A minibinder against an Actinomycetota sortase

A catalytic cysteine lies at the heart of sortase, the enzyme that anchors proteins to the bacterial cell wall. The target here was a sortase from Actinomycetota, possibly just one domain, and the binder was a helical protein of 76 residues.

Target sequence: MRRVLALILLVSVTCTPQEVSAKPSAQQRKSIAIISIPRIKLISQVYVGVTNDIFDIGVGKWPGTPDPGEKGNLVLGGHRTSGSHPFKKINYLRSGDIVTLISQGKTHLYRVTGNQIVKPTALWITNPTLGATLTLFACHPLGQTTSRYVVRAVLTS

Starting binder: LSEQDRRDLEFFLEHRDQILSTVRAMFRQQRARRNGEDDDAAVAAAGEGDDDDPEFQALLLDHLKAAYSFLYNMRN

Co-folded model of the target and the binder:
């Protein structure tokens, strides 16, 4: 309990100054996958992390979520207007659309099952799942940060 | 602490049980995959016994940083 509280305090105090001139380290710039979404004409590198410095260089993977193809809830985020803005058109995705992840020479296909707009407090979008699922998120609406646009998908192959 | 820092702390403390439950399940899934074990059984066995593991604490810290960014620091 004390260590959990100390970690919470550390995050609350240390994370605020990150927005000044941060760049990802060489390790953080190591891509772990390629994402392709034909509906929105996206091809992007995927990196570990969901901070702005990661989103400035590509799609970010929430730390501790599974790798492509694994059971559980793989959670990815990206910008809509900043950087390469890989998720600018995330709201164009519809049920049945395909999200492809290529990792370690293997191709994994996820099929979109739905979407929703949530509050920024909706940490439950990261909840582990028993099956192999994918969650995409970005700021919403376009140009604002007041909500999150969330797309859900399930592994098909 | 600033007033914003205090509100952020209060949010995380208020939701700490949900956050811990999520990270405990993530930790067990991650270990099960690494060890070739059944993910479903590993998640069901997740609990407070993992909290002192240094790998768990590192995962919790990474998750808390990600959660903070998601809640407060995302740019469009």
């Amino acid at each position: 309990m004390r260590r959990v509280l100390a970690l919470i305090l550390l995050v609350s105090v240390t994370c605020t100054p990150q927005e000044v001139s941060a760049k990802p380290s060489a390790q953080q710039r190591k891509s772990i996958a390629i994402i392709s979404i034909p509906r929105i004409k996206l091809i992007s590198q995927v990196y570990v992390g969901v901070t702005n410095d990661i989103f400035d260089i590509g799609v970010g993977k929430w730390p501790g979520t599974p790798d492509p193809g694994e059971k559980g809830n793989l959670v990815l985020g990206g910008h809509r207007t900043s950087g390469s803005h890989p998720f600018k058109k995330i709201n164009y995705l519809r049920s049945g659309d395909i999200v492809t992840l290529i990792s370690q020479g293997k191709t994994h296909l996820y099929r979109v099952t739905g979407n929703q707009i949530v509050k920024p407090t909706a940490l439950w979008i990261t909840n582990p799942t028993l099956g192999a699922t994918l969650t995409l998120f970005a700021c919403h609406p376009l140009g604002q940060t007041t909500s999150r646009y969330v797309v859900r998908a399930v592994l098909t192959s | 602490l600033s007033e914003q820092d205090r509100r952020d702390l209060e949010f995380f403390l208020e939701h700490r049980d949900q956050i811990l439950s999520t990270v405990r399940a993530m930790f067990r899934q991650q270990r099960a995959r690494r060890n070739g074990e059944d993910d479903d059984a590993a998640v069901a066995a997740a609990g407070e016994g993992d909290d002192d593991d240094p790998e768990f604490q590192a995962l919790l810290l990474d998750h808390l940083k990600a959660a903070y960014s998601f809640l407060y620091n995302m740019r469009n």

All structures and binding changes described here are a computational model's predictions, not experimental observations.

The binder's first and third helices lay against the target's N-terminal helix and the surface around Trp62 and Leu123, while its tail reached Cys139. Each candidate was made from, and compared with, the best design so far, called the reference. Mutated residues are always the binder's, and the partners they touch are the target's.

The first candidate had aspartate in place of Gln57, which grazed Arg3 and Leu7, and proline in place of Tyr68, which packed on Val11 and Cys15. This was likely a major setback. Aspartate formed a salt bridge with Arg3, but proline held no steady contact. Lacking a backbone amide hydrogen, it probably also disturbed the third helix.

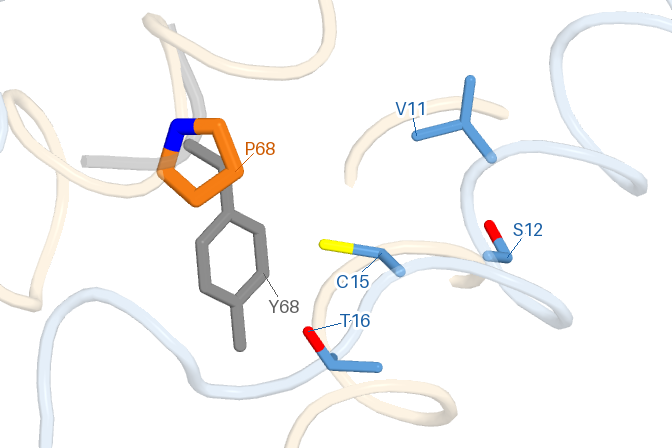
Proline in place of Tyr68 near the target's Val11 and Cys15, with the old side chain gray, the new one orange and target residues blue. Dashes in these pictures mark polar contacts in a single prediction; the text follows the consensus of the predictions, so the two can differ.

Next came tryptophan in place of Phe12, which touched Ile8, and phenylalanine in place of Leu60, which touched Val4 and Leu7. Against the reference, predicted binding was equivalent. Tryptophan spread over Val4, Leu5 and Ile8, and phenylalanine met Val4 and Ile8. This greasy helix seemed to accept larger rings without rewarding them.

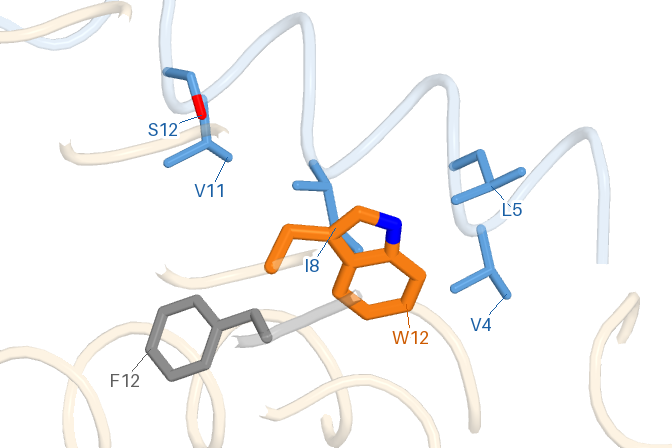
Tryptophan in place of Phe12, with the target's Val4, Leu5 and Ile8.

Methionine then replaced Leu13, which lay on Leu5 and Ile8, and arginine replaced Lys65, which lay on Cys15. The prediction classed this mutant as affinity-neutral. Both new side chains only brushed the target, suggesting that the original contacts mattered little.

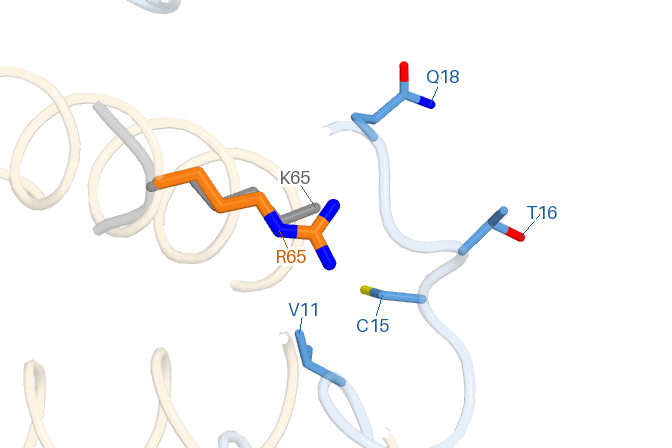
Arginine in place of Lys65, with the target's Cys15 and Thr16.

Another candidate put alanine in place of Phe70, nestled among Trp62, Pro120, Leu123, Ile125, Phe137 and Arg148, and tyrosine in place of Leu71, which touched Leu123. The pair was likely a wash. Alanine kept the backbone hydrogen bond to Arg148, while tyrosine packed on Trp62, Pro120, Thr121 and Leu123. The new ring may have compensated for the missing one.

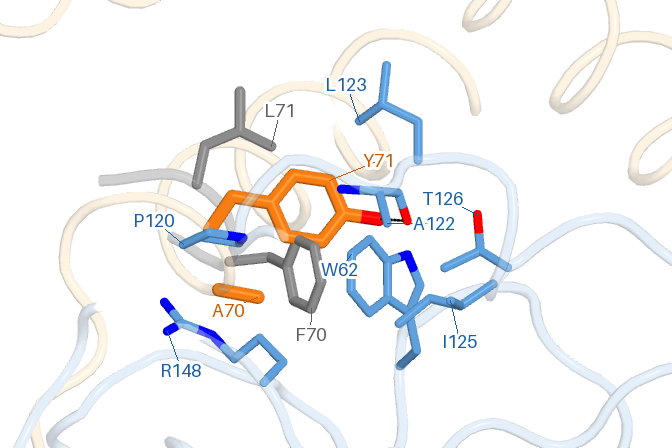
Alanine in place of Phe70 and tyrosine in place of Leu71, with the target's Trp62, Pro120 and Leu123.

Valine in place of Ile19, which touched Leu123, came with isoleucine in place of Leu60, on Val4 and Leu7. Compared with the reference, modelled binding was weaker. Valine lost steady contact and isoleucine shifted to Ile8. Shorter reach, or the poorer helix propensity of a new beta-branched residue at 60, could have been responsible.

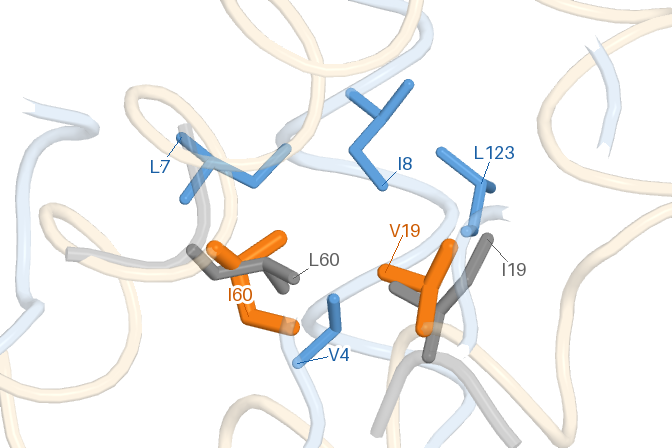
Isoleucine in place of Leu60 and valine in place of Ile19, with the target's Val4, Leu7, Ile8 and Leu123.

Leucine then replaced Val43, which had no steady partner, and threonine replaced Leu71, which packed on Leu123. This mutant was classed as enhancing predicted affinity, and it became the reference. Leucine reached Leu130, while threonine packed on Pro120 and Thr121 and hydrogen-bonded to the Pro120 backbone. Either the new hydrophobic contact or the closer fit to that loop could have helped.

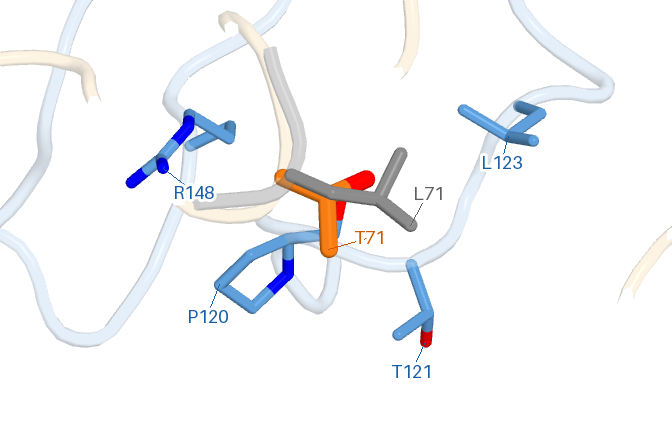
Threonine in place of Leu71, with the target's Pro120 and Thr121.

Alanine in place of Ser69, which touched Thr51 and bonded to the Val50 backbone, was paired with tyrosine in place of Arg75, which engaged Asn52 and His79 and formed a salt bridge with Asp56. This likely made little difference. Serine's hydrogen bond and the salt bridge vanished, but tyrosine kept the main-chain bonds to Asn52 and His79, which perhaps mattered more.

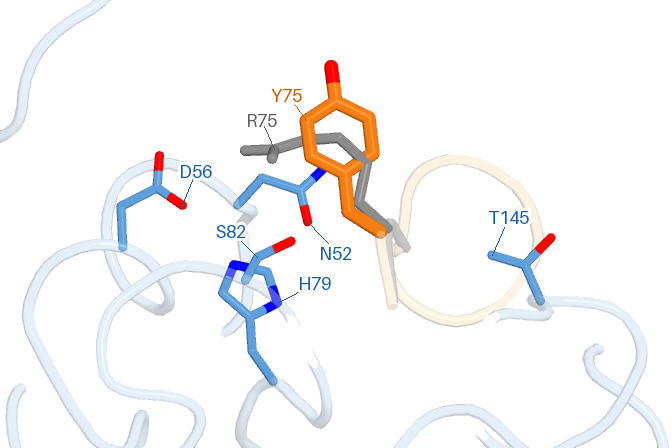
Tyrosine in place of Arg75, with the target's Asn52, Asp56 and His79.

Lysines next replaced Gln18, which in this reference packed on Leu123 and Trp124 and hydrogen-bonded to Asn127, and Arg24, which had no steady contact. Predicted binding was weaker than the reference's. Neither lysine engaged the target. Losing glutamine's neutral amide beside a largely hydrophobic patch was the plausible cause, though the two mutations were not separated.

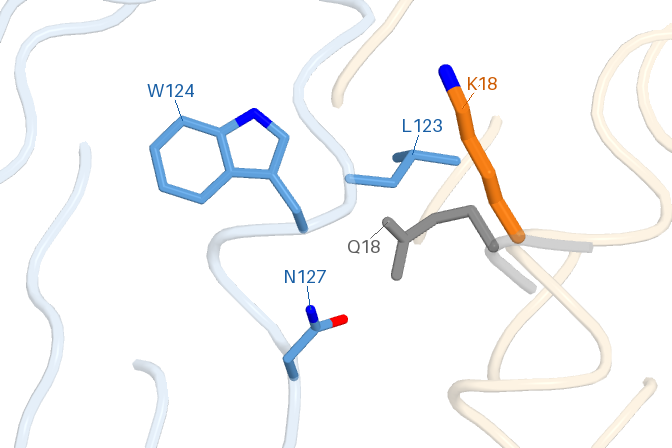
Lysine in place of Gln18, with the target's Leu123, Trp124 and Asn127.

Tyrosine in place of Asp8, which had no steady partner, accompanied glutamine in place of Thr71, on Pro120 and Thr121. The computed effect on affinity was neutral. Tyrosine found no partner either. Glutamine kept the packing without the hydrogen bond to Pro120, so that bond appeared dispensable.

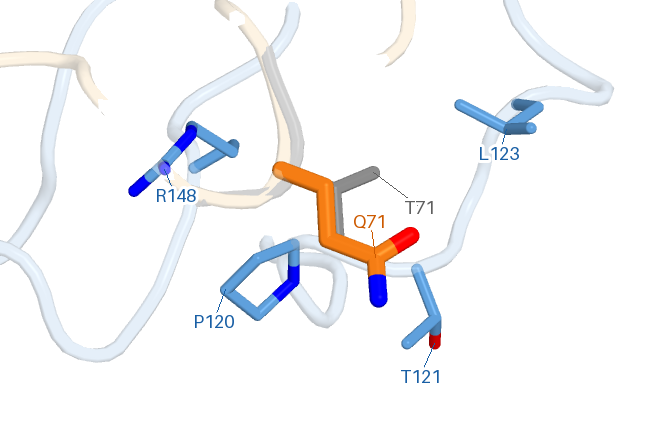
Glutamine in place of Thr71, with the target's Pro120 and Thr121.

Glutamate then replaced Asp5, which bonded to Ser12, and glutamine replaced Asn76, which touched Cys139 and bonded to Arg80, Thr81, Pro141, Gly143 and Gln144. The lengthening was likely a wash. Glutamate bonded to the Val13 backbone instead. Glutamine left Cys139 but preserved the bonds to the target's backbone, which probably sufficed to hold the tail.

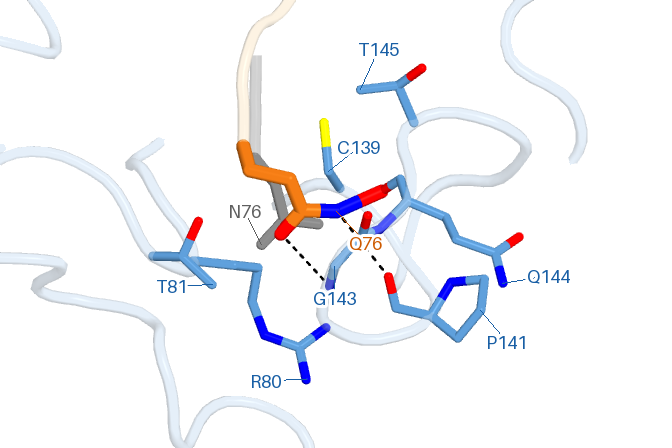
Glutamine in place of Asn76, with the target's Arg80, Thr81, Cys139 and Gln144.

Methionine in place of the binder's Leu9, which skimmed the target's Leu5 and Leu9, came with aspartate in place of Gln57, on Leu7. Against the reference, expected binding was unchanged. Methionine packed on Leu5, Ile8 and Leu9, and aspartate again paired with Arg3. That tolerance pointed to proline as the first candidate's problem.

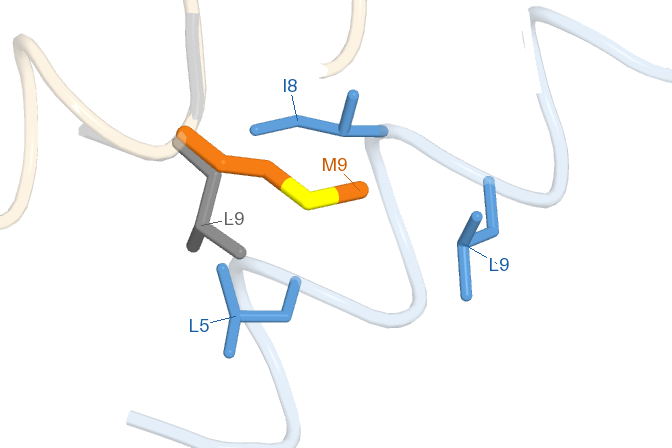
Methionine in place of the binder's Leu9, with the target's Leu5, Ile8 and Leu9.

Asparagine next replaced Thr22, which hydrogen-bonded to Asn127, and leucine replaced the unengaged Arg24. The prediction classed this mutant as strongly affinity-reducing. Asparagine bonded to Thr126 instead, and leucine made no steady contact. As with the lysine pair, a bond to Asn127 had gone. However, both candidates also lost Arg24, so a role for it within the binder remained possible.

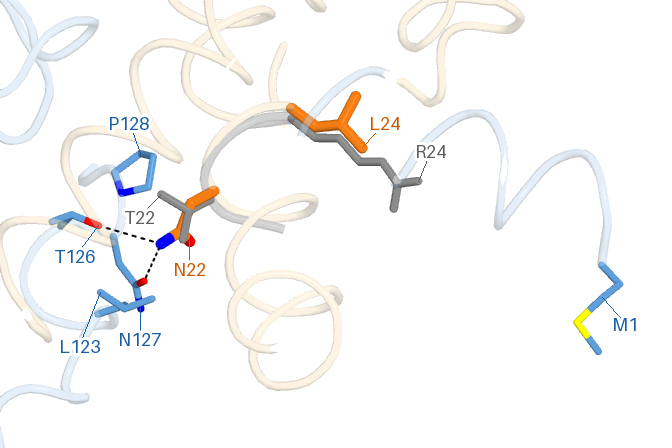
Asparagine in place of Thr22 and leucine in place of Arg24, with the target's Thr126 and Asn127.

Arginine in place of Met26, loosely near Thr126 and Pro128, joined glutamine in place of Arg33, which touched Pro66, bonded to the Lys71 backbone and formed a salt bridge with Glu70. The net effect was likely negligible. The new arginine bonded to the Thr126 backbone, while glutamine only grazed Lys71. Either gain offset loss, or the salt bridge was worth little.

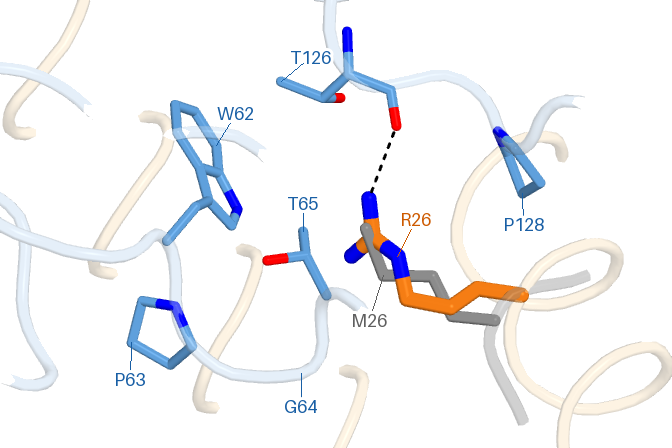
Arginine in place of Met26, with the target's Thr126 and Pro128.

Phenylalanine then replaced Leu1, which touched the target's Leu9, and arginine replaced Leu59, which skimmed Pro63 and Gly64. Modelled binding matched the reference's. Phenylalanine kept the same partner and arginine settled on Gly64, consistent with both positions being peripheral.

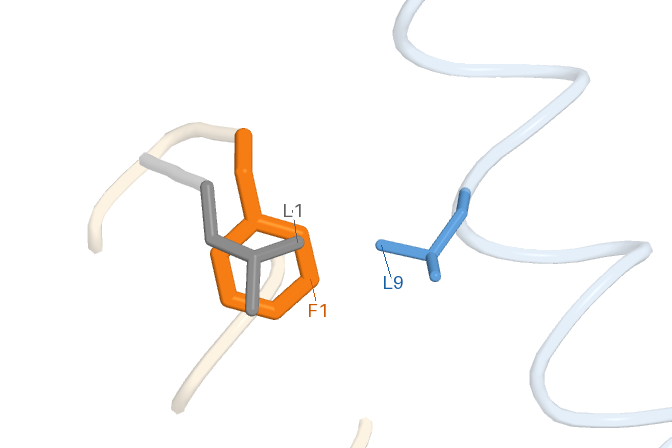
Phenylalanine in place of Leu1, with the target's Leu9.

Proline in place of Asp39, which had no steady contact, came with glutamine in place of Arg75, the partner of Asn52, His79 and Asp56. This mutant was classed as raising predicted affinity and became the reference. Proline packed on the target's Lys71, and the binder's neighbouring Asp40 engaged Lys71 and the Gly131 backbone. Glutamine kept the main-chain bonds but lost the salt bridge. Proline suits the start of a helix and may have steadied the second one.

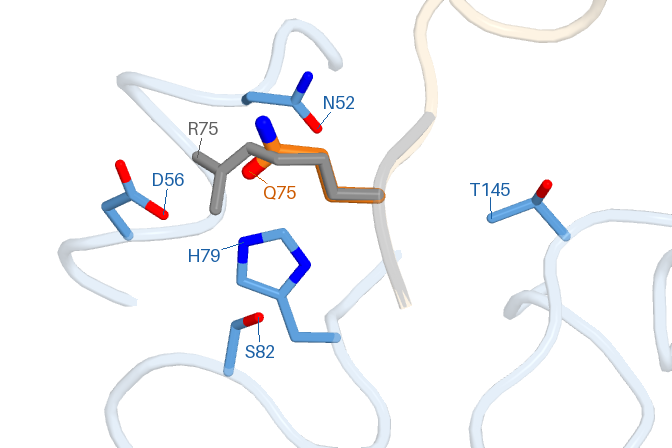
Glutamine in place of Arg75, with the target's Asn52, Asp56 and His79.

Glutamate next replaced Asp38, salt-bridged to Lys71, and methionine replaced Ala66, which touched Trp62. This was likely a wash. The salt bridge survived, and methionine extended across Gly49, Val50, Thr51, Trp62 and Pro63. The binder's Ser69 lost its contact with Thr51, so the extra packing may have been partly an exchange.

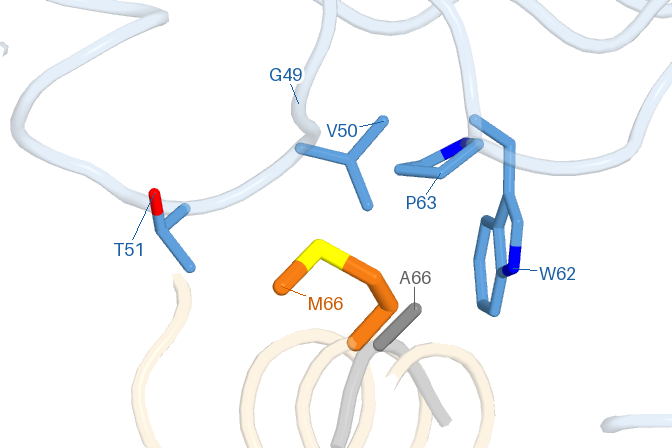
Methionine in place of Ala66, with the target's Val50, Thr51, Trp62 and Pro63.

Arginine returned in place of Gln75, on Asn52 and His79, alongside glutamine in place of Asn76, held between the loops bearing Thr81 and Gly143. Against the reference, predicted binding was equivalent. The Asp56 salt bridge reappeared and the tail's backbone bonds persisted. This hinted that the preceding gain owed more to Pro39 than to Gln75.

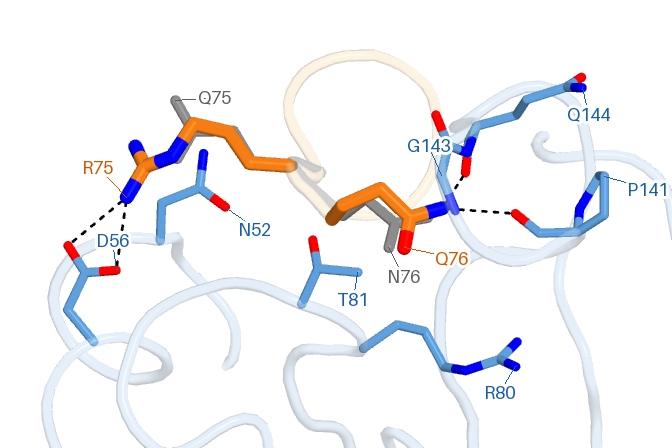
Arginine in place of Gln75 and glutamine in place of Asn76, with the target's Asn52, Asp56, Thr81 and Gly143.

Isoleucine then replaced Arg33, the partner of Pro66, Glu70 and Lys71, and histidine replaced Ala66, on Trp62. The mutant's computed classification was affinity-neutral. Isoleucine merely packed on Glu70, while histidine covered Gly49, Val50, Trp62 and Pro63. Again the salt bridge looked expendable, and there seemed to be room beside Trp62.

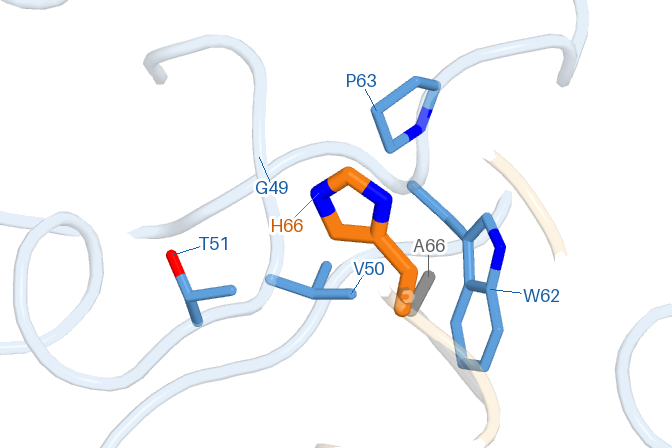
Histidine in place of Ala66, with the target's Gly49, Val50, Trp62 and Pro63.

Glutamine in place of Met26, now packed on Pro128, came with threonine in place of Gln75, on Asn52 and His79. Binding was likely unaffected. The new glutamine made only glancing contacts, and threonine kept the main-chain bonds while adding a hydrogen bond to Asn52. Position 75 apparently worked chiefly through its backbone.

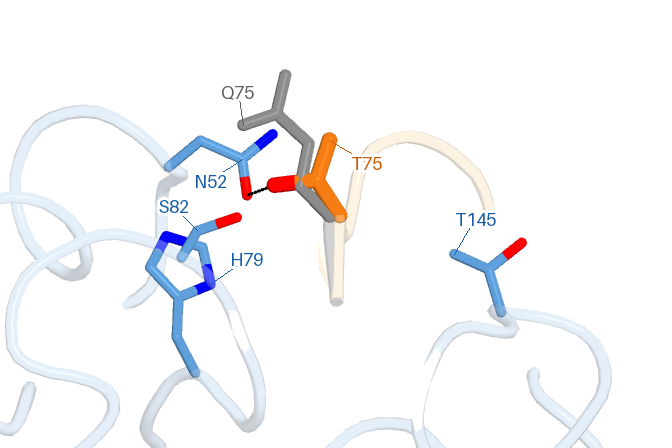
Threonine in place of Gln75, with the target's Asn52 and His79.

The best design therefore carried proline in place of Asp39, leucine in place of Val43, threonine in place of Leu71 and glutamine in place of Arg75. It was predicted to bind far better than the start, with a confidently modelled interface.

Final binder: LSEQDRRDLEFFLEHRDQILSTVRAMFRQQRARRNGEDPDAALAAAGEGDDDDPEFQALLLDHLKAAYSFTYNMQN

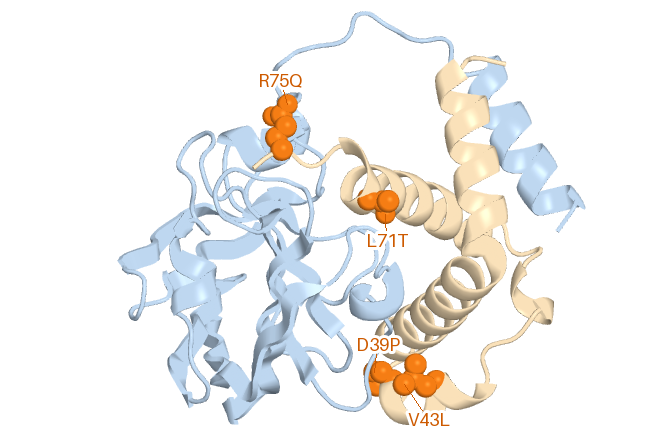
The final complex, with the target pale blue, the binder pale orange and side chains that differ from the start as orange spheres.

Overall, the predictions favored a binder whose tail hydrogen-bonded through its main chain beside the target's Cys139, with latitude in the side chains at 75 and 76. Binder Met74, never varied, packed on Phe55, Phe137 and Cys139. Every design kept an aromatic ring at 70 or 71 near the target's Trp62 and Leu123, and hydrophobic residues at 12, 60 and 64 to face its N-terminal helix.

The predictions also favored Gln18 and Thr22 as neutral polar partners for the target's Asn127, proline at 39 against its Lys71, leucine at 43 against its Leu130, and threonine or glutamine at 71 beside its Pro120, though each was judged within a pair of mutations. Extra bulk and added salt bridges brought no clear predicted gain. The changes to avoid were proline within the third helix, valine at 19 together with isoleucine at 60, and giving up an Asn127 bond together with Arg24.